The target was a bacteriocin immunity protein from Lactiplantibacillus.

Target sequence: MFLKSKRPAILNQVGDLVQNSTISPAERQLLLAAQKGLASGHYDEQVAQQLKRQLSVLAMNRHLTPAMTSFFIELSRQYLGYGQRGMVSLW

Starting nanobody (VHH), numbered sequentially along the chain: QVQLQESGGGLVQAGGSLRLSCAASGNISRFYVLGWYRQAPGKEREFVAGIVLGETYYADSVKGRFTISRDNAKNTVYLQMNSLKPEDTAVYYCAARDMITDPDYWGQGTQVTVSS

The two are predicted to dock like this:
């Protein structure tokens, strides 16, 4: 029996966050688009990278709500950008 | 207690270029967010360009004209501004955050004036 140490797939949280009443309409629309992409068979990494880029703009503009800030930080940790992925690996 | 100080502003004619520098008193590699913002008279401060975990982002109004970069060895963030327009006239501020949810550290600002 192995200890459960792997992180949950962060994209499973998208459905719960879409229903969260505290997120903004802009955030909800981004999550709905991500949810549709996942359901349509797009690769998880492609959906995650697009969502991460979109949420990064909201973050720079200080437009992320608290629930989405927590999600964005974890999404960014799990799905590093292509160039950033290489830099992190060297560290 | 990080201090940020901008430099490189000035008066330039439309179509010209300027390079802004932001020197930090401490190690800038600690920050999740490094960014440039600007404020024109009578307007709210607006996002210009930023770095989040090594990825760069730009306001639509500056994409293709401005480039943000950093030099960790010099603890300095740069904004290269090309093809400047009178609409770019503003005080430019450097800002940093340890984490997304933390308060910003702000510089004092540097004036950029683009004449037609």
């Amino acid at each position: 029996m192995f200890l459960k140490s792997k992180r949950p797939a962060i994209l499973n949280q998208v459905g719960d966050l879409v229903q969260n009443s505290t997120i903004s309409p802009a955030e909800r629309q981004l999550l709905l688009a991500a949810q549709k992409g996942l359901a349509s068979g797009h690769y998880d990494e492609q959906v995650a990278q697009q969502l991460k880029r979109q949420l990064s703009v909201l973050a720079m503009n200080r437009h992320l709500t608290p629930a989405m800030t927590s999600f964005f930080i974890e999404l960014s940790r799990q799905y590093l950008g292509y160039g950033q992925r290489g830099m992190v690996s060297l560290w | 207690q990080v201090q940020l100080q901008e430099s490189g502003g000035g008066l330039v004619q439309a179509g010209g270029s300027l390079r802004l520098s932001c020197a930090a008193s401490g190690n800038i590699s600690r920050f999740y967010v490094l960014g440039w913002y600007r404020q024109a008279p009578g307007k709210e401060r607006e996002f210009v360009a930023g770095i989040v975990l090594g990825e760069t982002y730009y306001a639509d109004s500056v994409k293709g004209r401005f480039t943000i970069s950093r030099d960790n060895a010099k603890n300095t963030v740069y904004l290269q501004m090309n093809s400047l327009k009178p609409e770019d006239t503003a005080v430019y501020y450097c800002a940093a955050r340890d984490m997304i949810t933390d308060p910003d550290y702000w510089g004092q600002g540097t004036q950029v004036t683009v004449s037609s």

All structures and binding outcomes below came from computed predictions of the complex, and none was measured.

## Variant 1: F31Y/Y57F/M99I

According to the structural model, F31Y/Y57F/M99I left binding about the same, and the changes were not kept. The pose shifted, and binder residue 57, in CDR2, exchanged contact with target R53 for M60 while staying on S56. In CDR3, I99 newly packed against target T69, F72 and I73 and formed a backbone hydrogen bond to T69. Binder I100 left F72, however, and D104 lost its salt bridge to target R62, so gains and losses may have cancelled.

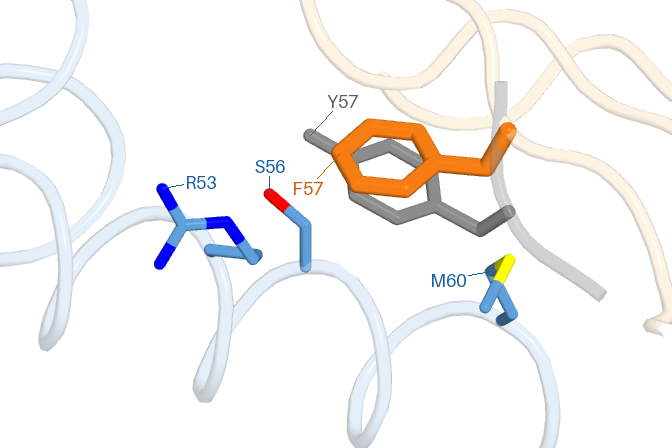
Y57F beside target R53, S56 and M60, with the old side chain in gray, the new one in orange and target residues in blue. Throughout, dashed lines are the polar contacts of just the one model drawn; a bond that most other predictions lack is treated as absent in the text.

## Variant 2: R30F/F31Y/Y57F

After R30F/F31Y/Y57F, predicted affinity was much higher, and this became the best design so far. Binder positions 30 and 31, in CDR1, had made no steady contact. In the shifted pose, both rings lay against target I73, with F30 also reaching R77, while binder F57 extended its packing from target R53 and S56 to V57 and M60. Added nonpolar contact plausibly explained the gain. Comparison with variant 1 pointed toward R30F, although M99I also differed between them.

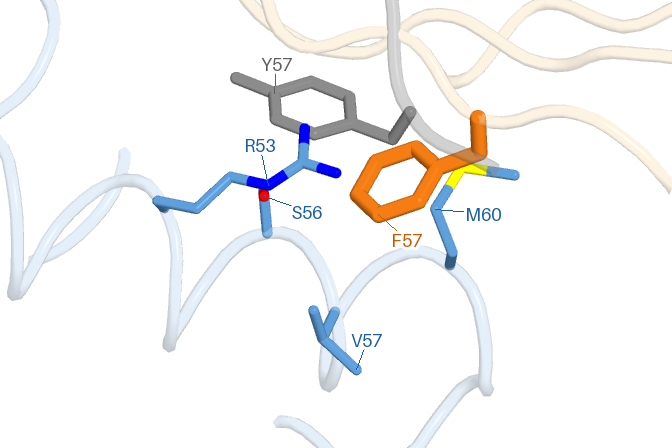
Y57F with target R53, S56, V57 and M60.

## Variant 3: E55Q/F57P/D102N

With E55Q/F57P/D102N adopted, the target was predicted to be held more tightly, and the changes were carried forward. Binder E55 had formed salt bridges with target K52 and R53, whereas neutral Q55 hydrogen-bonded to Q49 and packed against K52 and S56. Binder P57 touched only S56, and N102 gave up a salt bridge to target R62. These losses did not explain the improvement. The pose shift may have helped, as framework Y37 regained its hydrogen bond to the backbone of target M60 and packed against that residue.

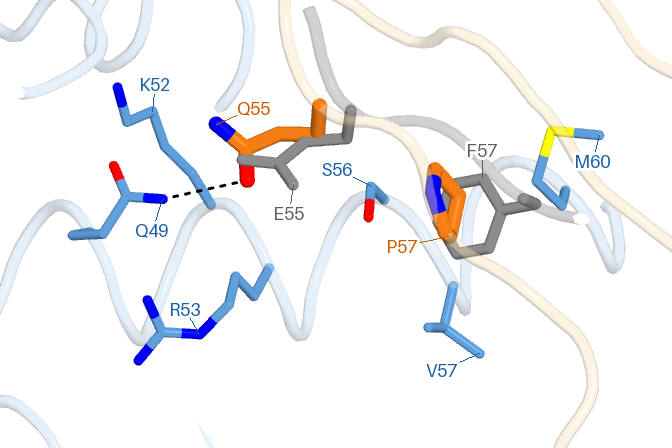
E55Q and F57P with target Q49, K52, R53, S56, V57 and M60.

## Variant 4: Y31I/Q55A/P57Y

The model indicated that Y31I/Q55A/P57Y greatly decreased binding relative to variant 3. Binder I31 left target I73 and only grazed W91, and A55, short and nonpolar, lost the hydrogen bond to target Q49. In the shifted pose, binder R97 also lost its bond to the backbone of target A59. New contacts, from binder Y57 to target S56 and from binder Y32 to target T69, F72 and I73, apparently did not compensate.

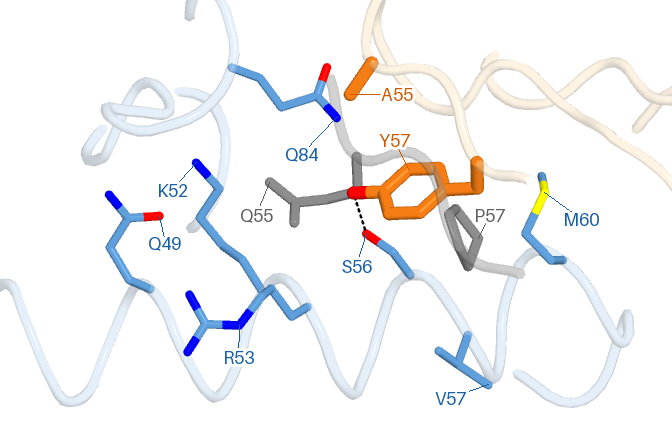
P57Y and Q55A with target Q49, K52, R53, S56, V57, M60 and Q84.

## Variant 5: F30R/Q55E/P57Y

Following F30R/Q55E/P57Y, which restored three starting residues, computed affinity was far lower. Binder F30 had been resting against target W91, but R30 found no steady partner. Binder E55 traded the bond to target Q49 for a salt bridge with K52 and a bond to the G81 backbone, and Y57 hydrogen-bonded to target S56. The pose shifted, and these polar contacts seemed a poor exchange for the earlier arrangement.

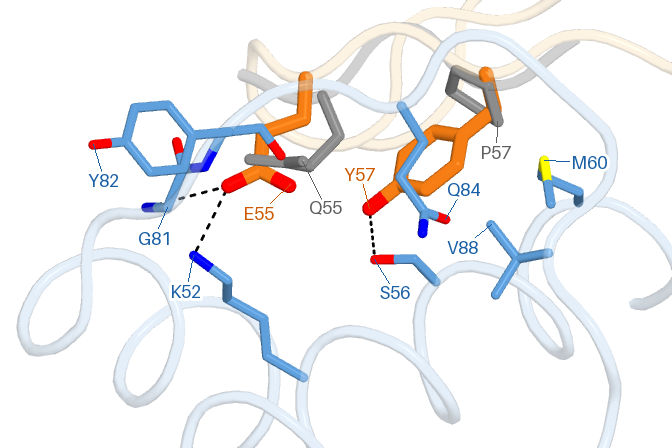
Q55E and P57Y with target K52, S56, M60, G81, Y82, Q84 and V88, the old binder laid onto the new pose.

## Variant 6: F30W/L34I/V52P

Adopting F30W/L34I/V52P was expected to weaken the hold on the target greatly. The larger binder W30 lay against target I73, R77 and L90, leaving W91 to binder I34, while P52 added target M60 to its contacts with S56 and F72. Despite this extra packing, binder Y31 lost target I73 and Q55 lost its bond to target Q49, which may have mattered more.

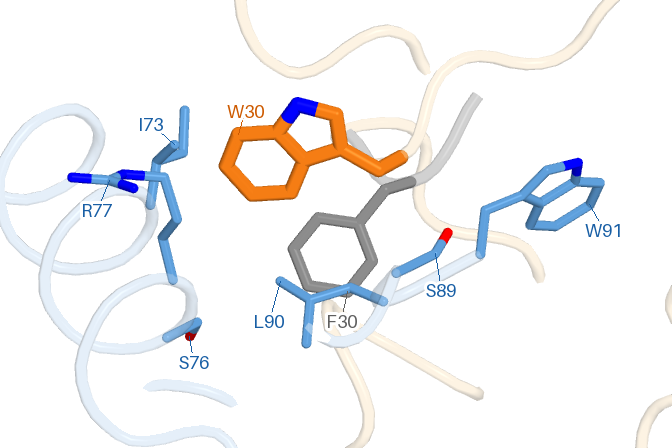
F30W with target I73, S76, R77, S89, L90 and W91.

## Variant 7: Q55W/R97E/M99F

In the model, Q55W/R97E/M99F reduced binding sharply, and no reliable pose emerged. The changes replaced the binder's hydrogen-bonding partners for target Q49 and A59, along with the flexible methionine against T69 and F72. Glutamate at binder position 97 might have been expected to suit the nearby positive target R62, but no benefit was evident in this combination.

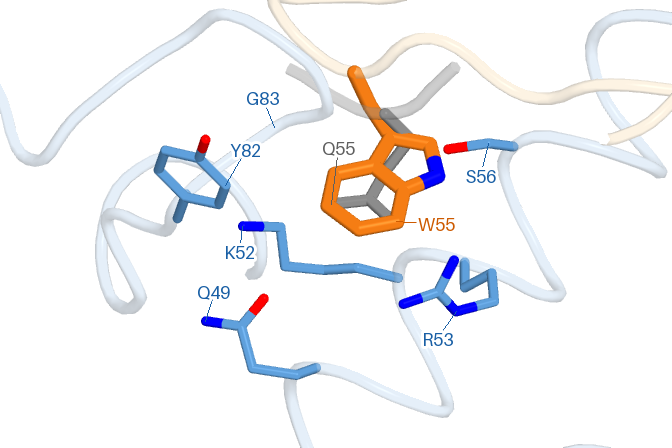
Q55W with target Q49, K52, R53, S56, Y82 and G83.

## Variant 8: L34N/G50F/G54L

After L34N/G50F/G54L, predicted affinity was much lower, and the binder could not be placed with confidence. Binder L34 and G50 had only brushed target M60, and G54 had made no steady contact. Bulky replacements for the two glycines may have crowded the interface or strained CDR2, while asparagine may have disturbed the fold around position 34.

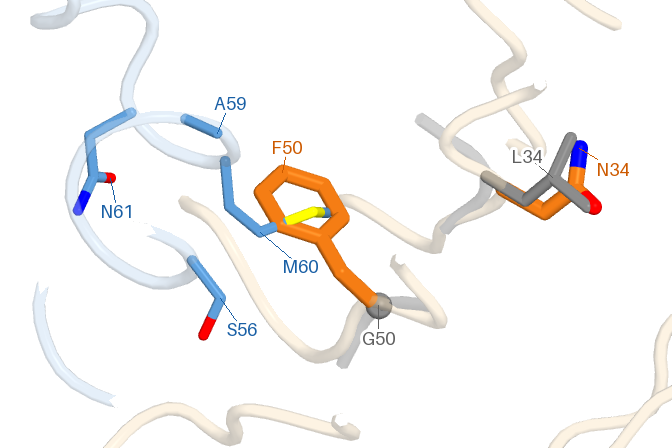
G50F and L34N with target S56, A59, M60 and N61, the variant laid onto the earlier design's pose.

## Variant 9: G50K/I51V/V52I

With G50K/I51V/V52I, the target was predicted to be held far more weakly, and in a different pose. Binder residue 52 moved from target S56 and F72 to I73, K50 scarcely reached target W91, and V51 remained out of contact. A long, charged side chain may have been hard to accommodate where glycine had bordered the nonpolar target M60.

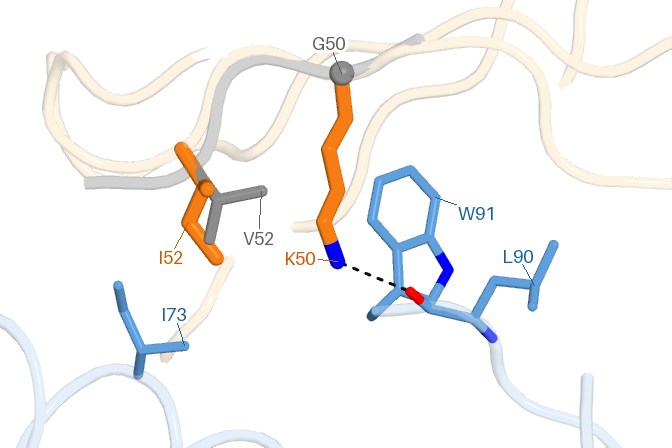
V52I and G50K with target I73, L90 and W91, the old binder laid onto the new pose.

## Variant 10: V52I/R97K/D104T

According to the model, V52I/R97K/D104T strongly decreased binding and left the pose uncertain. The changes enlarged the binder side chain facing target S56 and F72, replaced the arginine bonded to the A59 backbone, and removed the charge paired with R62. Lysine kept a positive charge but offered different hydrogen-bonding geometry. Any of the three could have contributed.

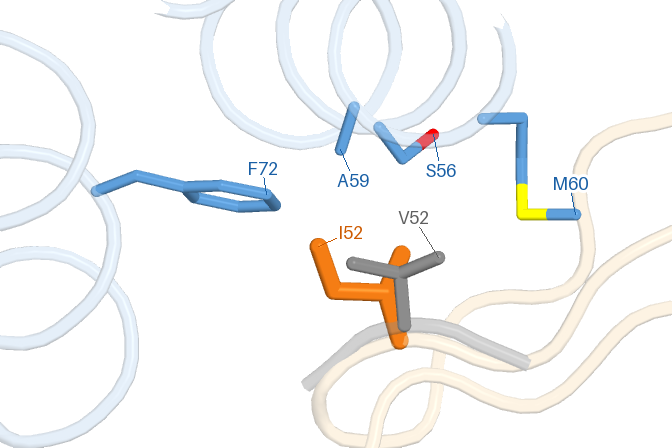
V52I with target S56, A59, M60 and F72, the variant laid onto the earlier design's pose.

## Variant 11: Y31F/V52E/L53A

Following Y31F/V52E/L53A, computed affinity was far lower, with no dependable pose. Binder Y31, V52 and L53 had together covered target S56, F72, I73 and S76. Placing a charge against this largely nonpolar surface and shortening the leucine were likelier causes than removing the tyrosine hydroxyl, though none was tested alone.

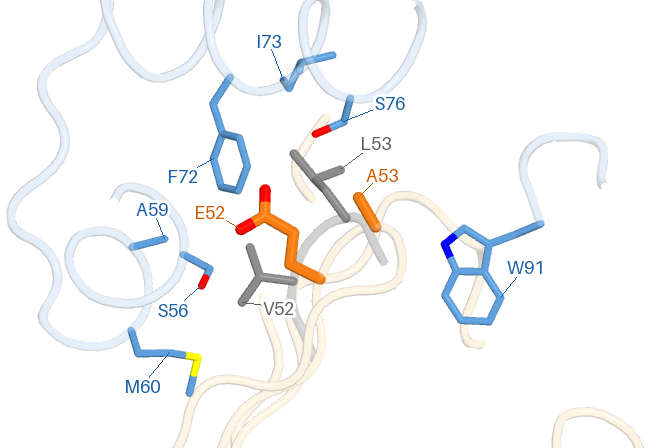
V52E and L53A with target S56, A59, M60, F72, I73, S76 and W91, the variant laid onto the earlier design's pose.

## Variant 12: F30L/P57V/R97F

Adopting F30L/P57V/R97F was expected to loosen the hold on the target. Binder V57 added packing against target V57 and M60, and F97 lay against target R62, removing a like-charge pairing but also the bond to A59. Binder L30 no longer reached target W91, and the Y31, V33 and Q55 contacts with target I73, M60 and Q49, respectively, disappeared. The losses apparently outweighed the gains.

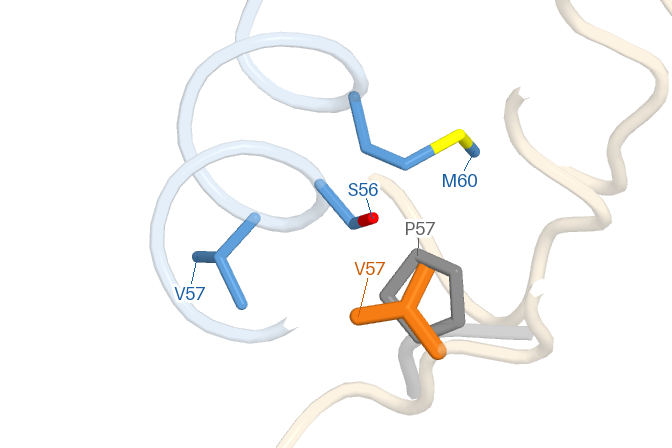
P57V with target S56, V57 and M60.

## Variant 13: Y31F/L53E/R97S

The model indicated that Y31F/L53E/R97S greatly decreased binding, and it settled on no trustworthy pose. Binder L53 had packed against target F72, I73 and S76, where a carboxylate would probably be costly to bury. Serine at binder position 97 was also likely too short to reach the backbone of target A59.

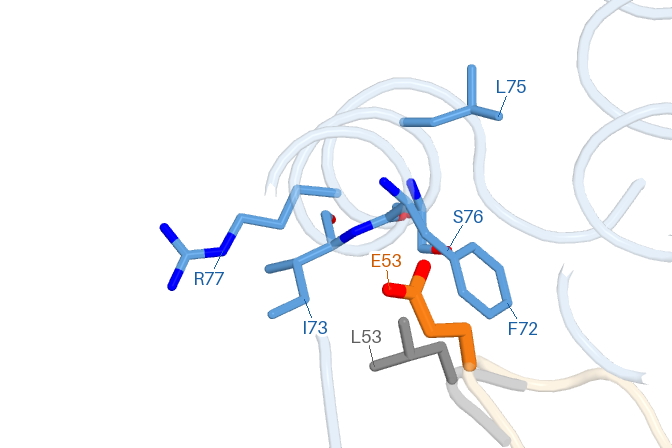
L53E with target F72, I73, L75, S76 and R77, the variant laid onto the earlier design's pose.

## Variant 14: G50Y/V52M/Q55Y

After G50Y/V52M/Q55Y, predicted affinity was much lower, and the pose was again unresolved. All three changes enlarged CDR2 side chains, which had faced target M60, F72 and Q49, respectively. Crowding was a plausible cause, consistent with the earlier variants that replaced binder G50.

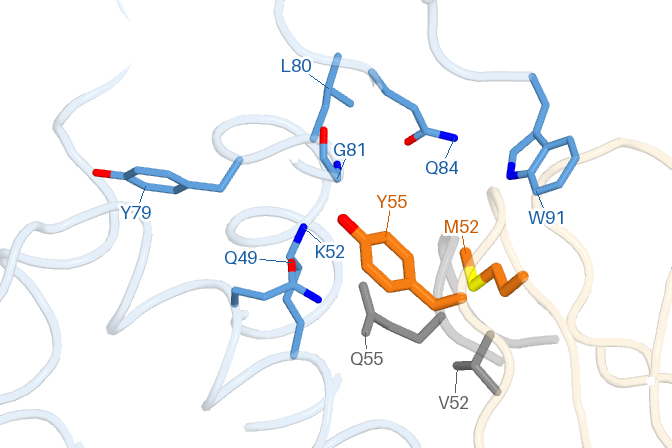
Q55Y and V52M with target Q49, K52, Y79, L80, G81, Q84 and W91, the variant laid onto the earlier design's pose.

## Variant 15: Y31V/L34I/V52A

With Y31V/L34I/V52A, the target was predicted to be held more weakly. Binder A52 still touched target S56 and F72, but V31 left target I73 and joined binder I34 against W91. As the pose shifted, binder Q55 lost its bond to target Q49 and M99 left target T69. New CDR3 contacts with target H63 apparently did not offset this.

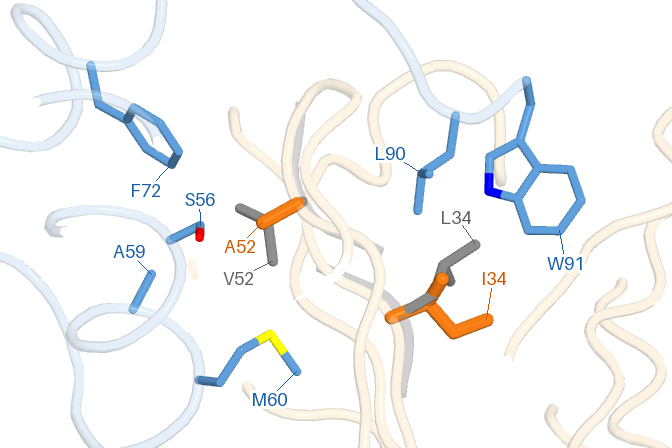
V52A and L34I with target S56, A59, M60, F72, L90 and W91.

## Variant 16: F30A/Q55Y/R97W

In the model, F30A/Q55Y/R97W reduced binding sharply. Binder Y55 preserved the hydrogen bond to target Q49 and packed against K52 and R53, so that bond alone was not enough. Binder A30 lost target W91, and W97 lay against target R62 without bonding to A59. These were the same two losses seen at those positions in variant 12, and either may have contributed.

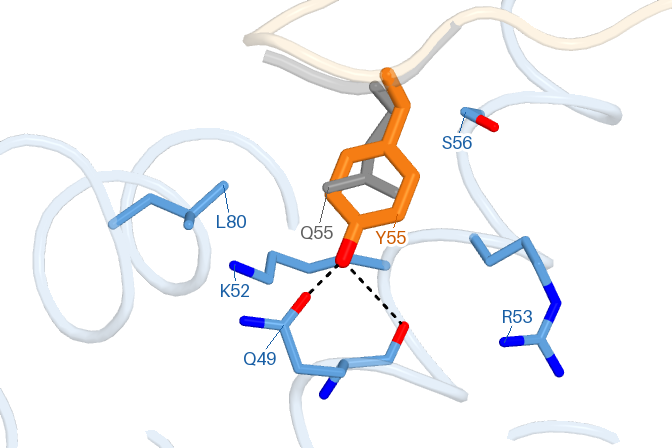
Q55Y with target Q49, K52, R53, S56 and L80.

## Variant 17: F30L/V52F/P57L

Following F30L/V52F/P57L, computed affinity was far lower, and no credible pose was found. The changes removed the binder ring against target W91 and enlarged two compact side chains beside target S56. Since F30L had retained a pose in variant 12, crowding by binder F52 or L57 was a possible cause.

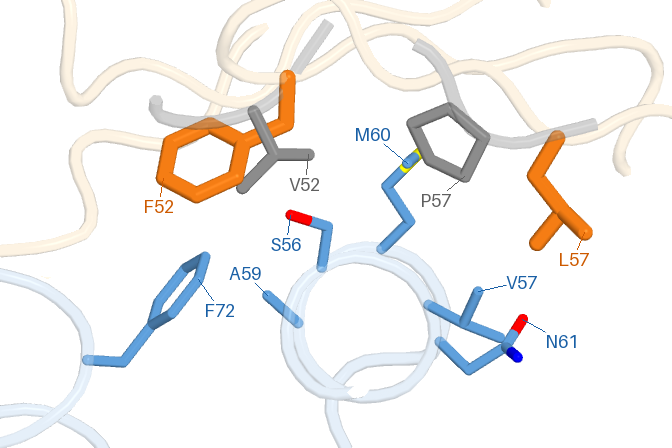
V52F and P57L with target S56, V57, A59, M60, N61 and F72, the variant laid onto the earlier design's pose.

## Final design and target preferences

Variant 3 was the best overall. It differed from the start by R30F/F31Y/E55Q/Y57P/D102N, had a confidently modelled interface and was predicted to bind far better.

Final sequence: QVQLQESGGGLVQAGGSLRLSCAASGNISFYYVLGWYRQAPGKEREFVAGIVLGQTPYADSVKGRFTISRDNAKNTVYLQMNSLKPEDTAVYYCAARDMITNPDYWGQGTQVTVSS

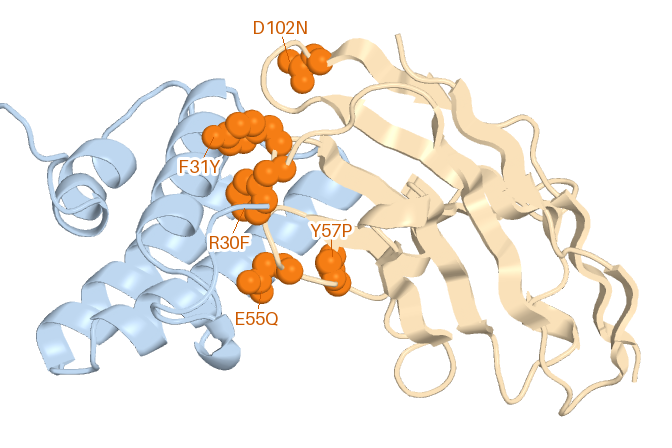
The whole final complex, with the target in pale blue, the binder in pale orange and side chains that differ from the start as orange spheres.

Because changes always came in groups, the preferences at single positions remained inferences. The predictions favored nonpolar coverage of two target patches. Target M60 was enclosed by binder V33, Y37 and F47. Target T69, F72, I73 and W91 were covered by aromatic F30 and Y31, compact V52, and the aliphatic L53 and M99. Around these, the predictions favored neutral, polar Q55 toward target Q49, compact P57 against target S56, R97 bonded to the target A59 backbone, and acidic D104 paired with target R62.

They disfavored combinations that replaced binder G50 with a large residue, enlarged or charged position 52, shortened or charged position 53, or exchanged F30, Y31 or R97. Extra packing or salt bridges were not reliably rewarded when the existing contacts were displaced.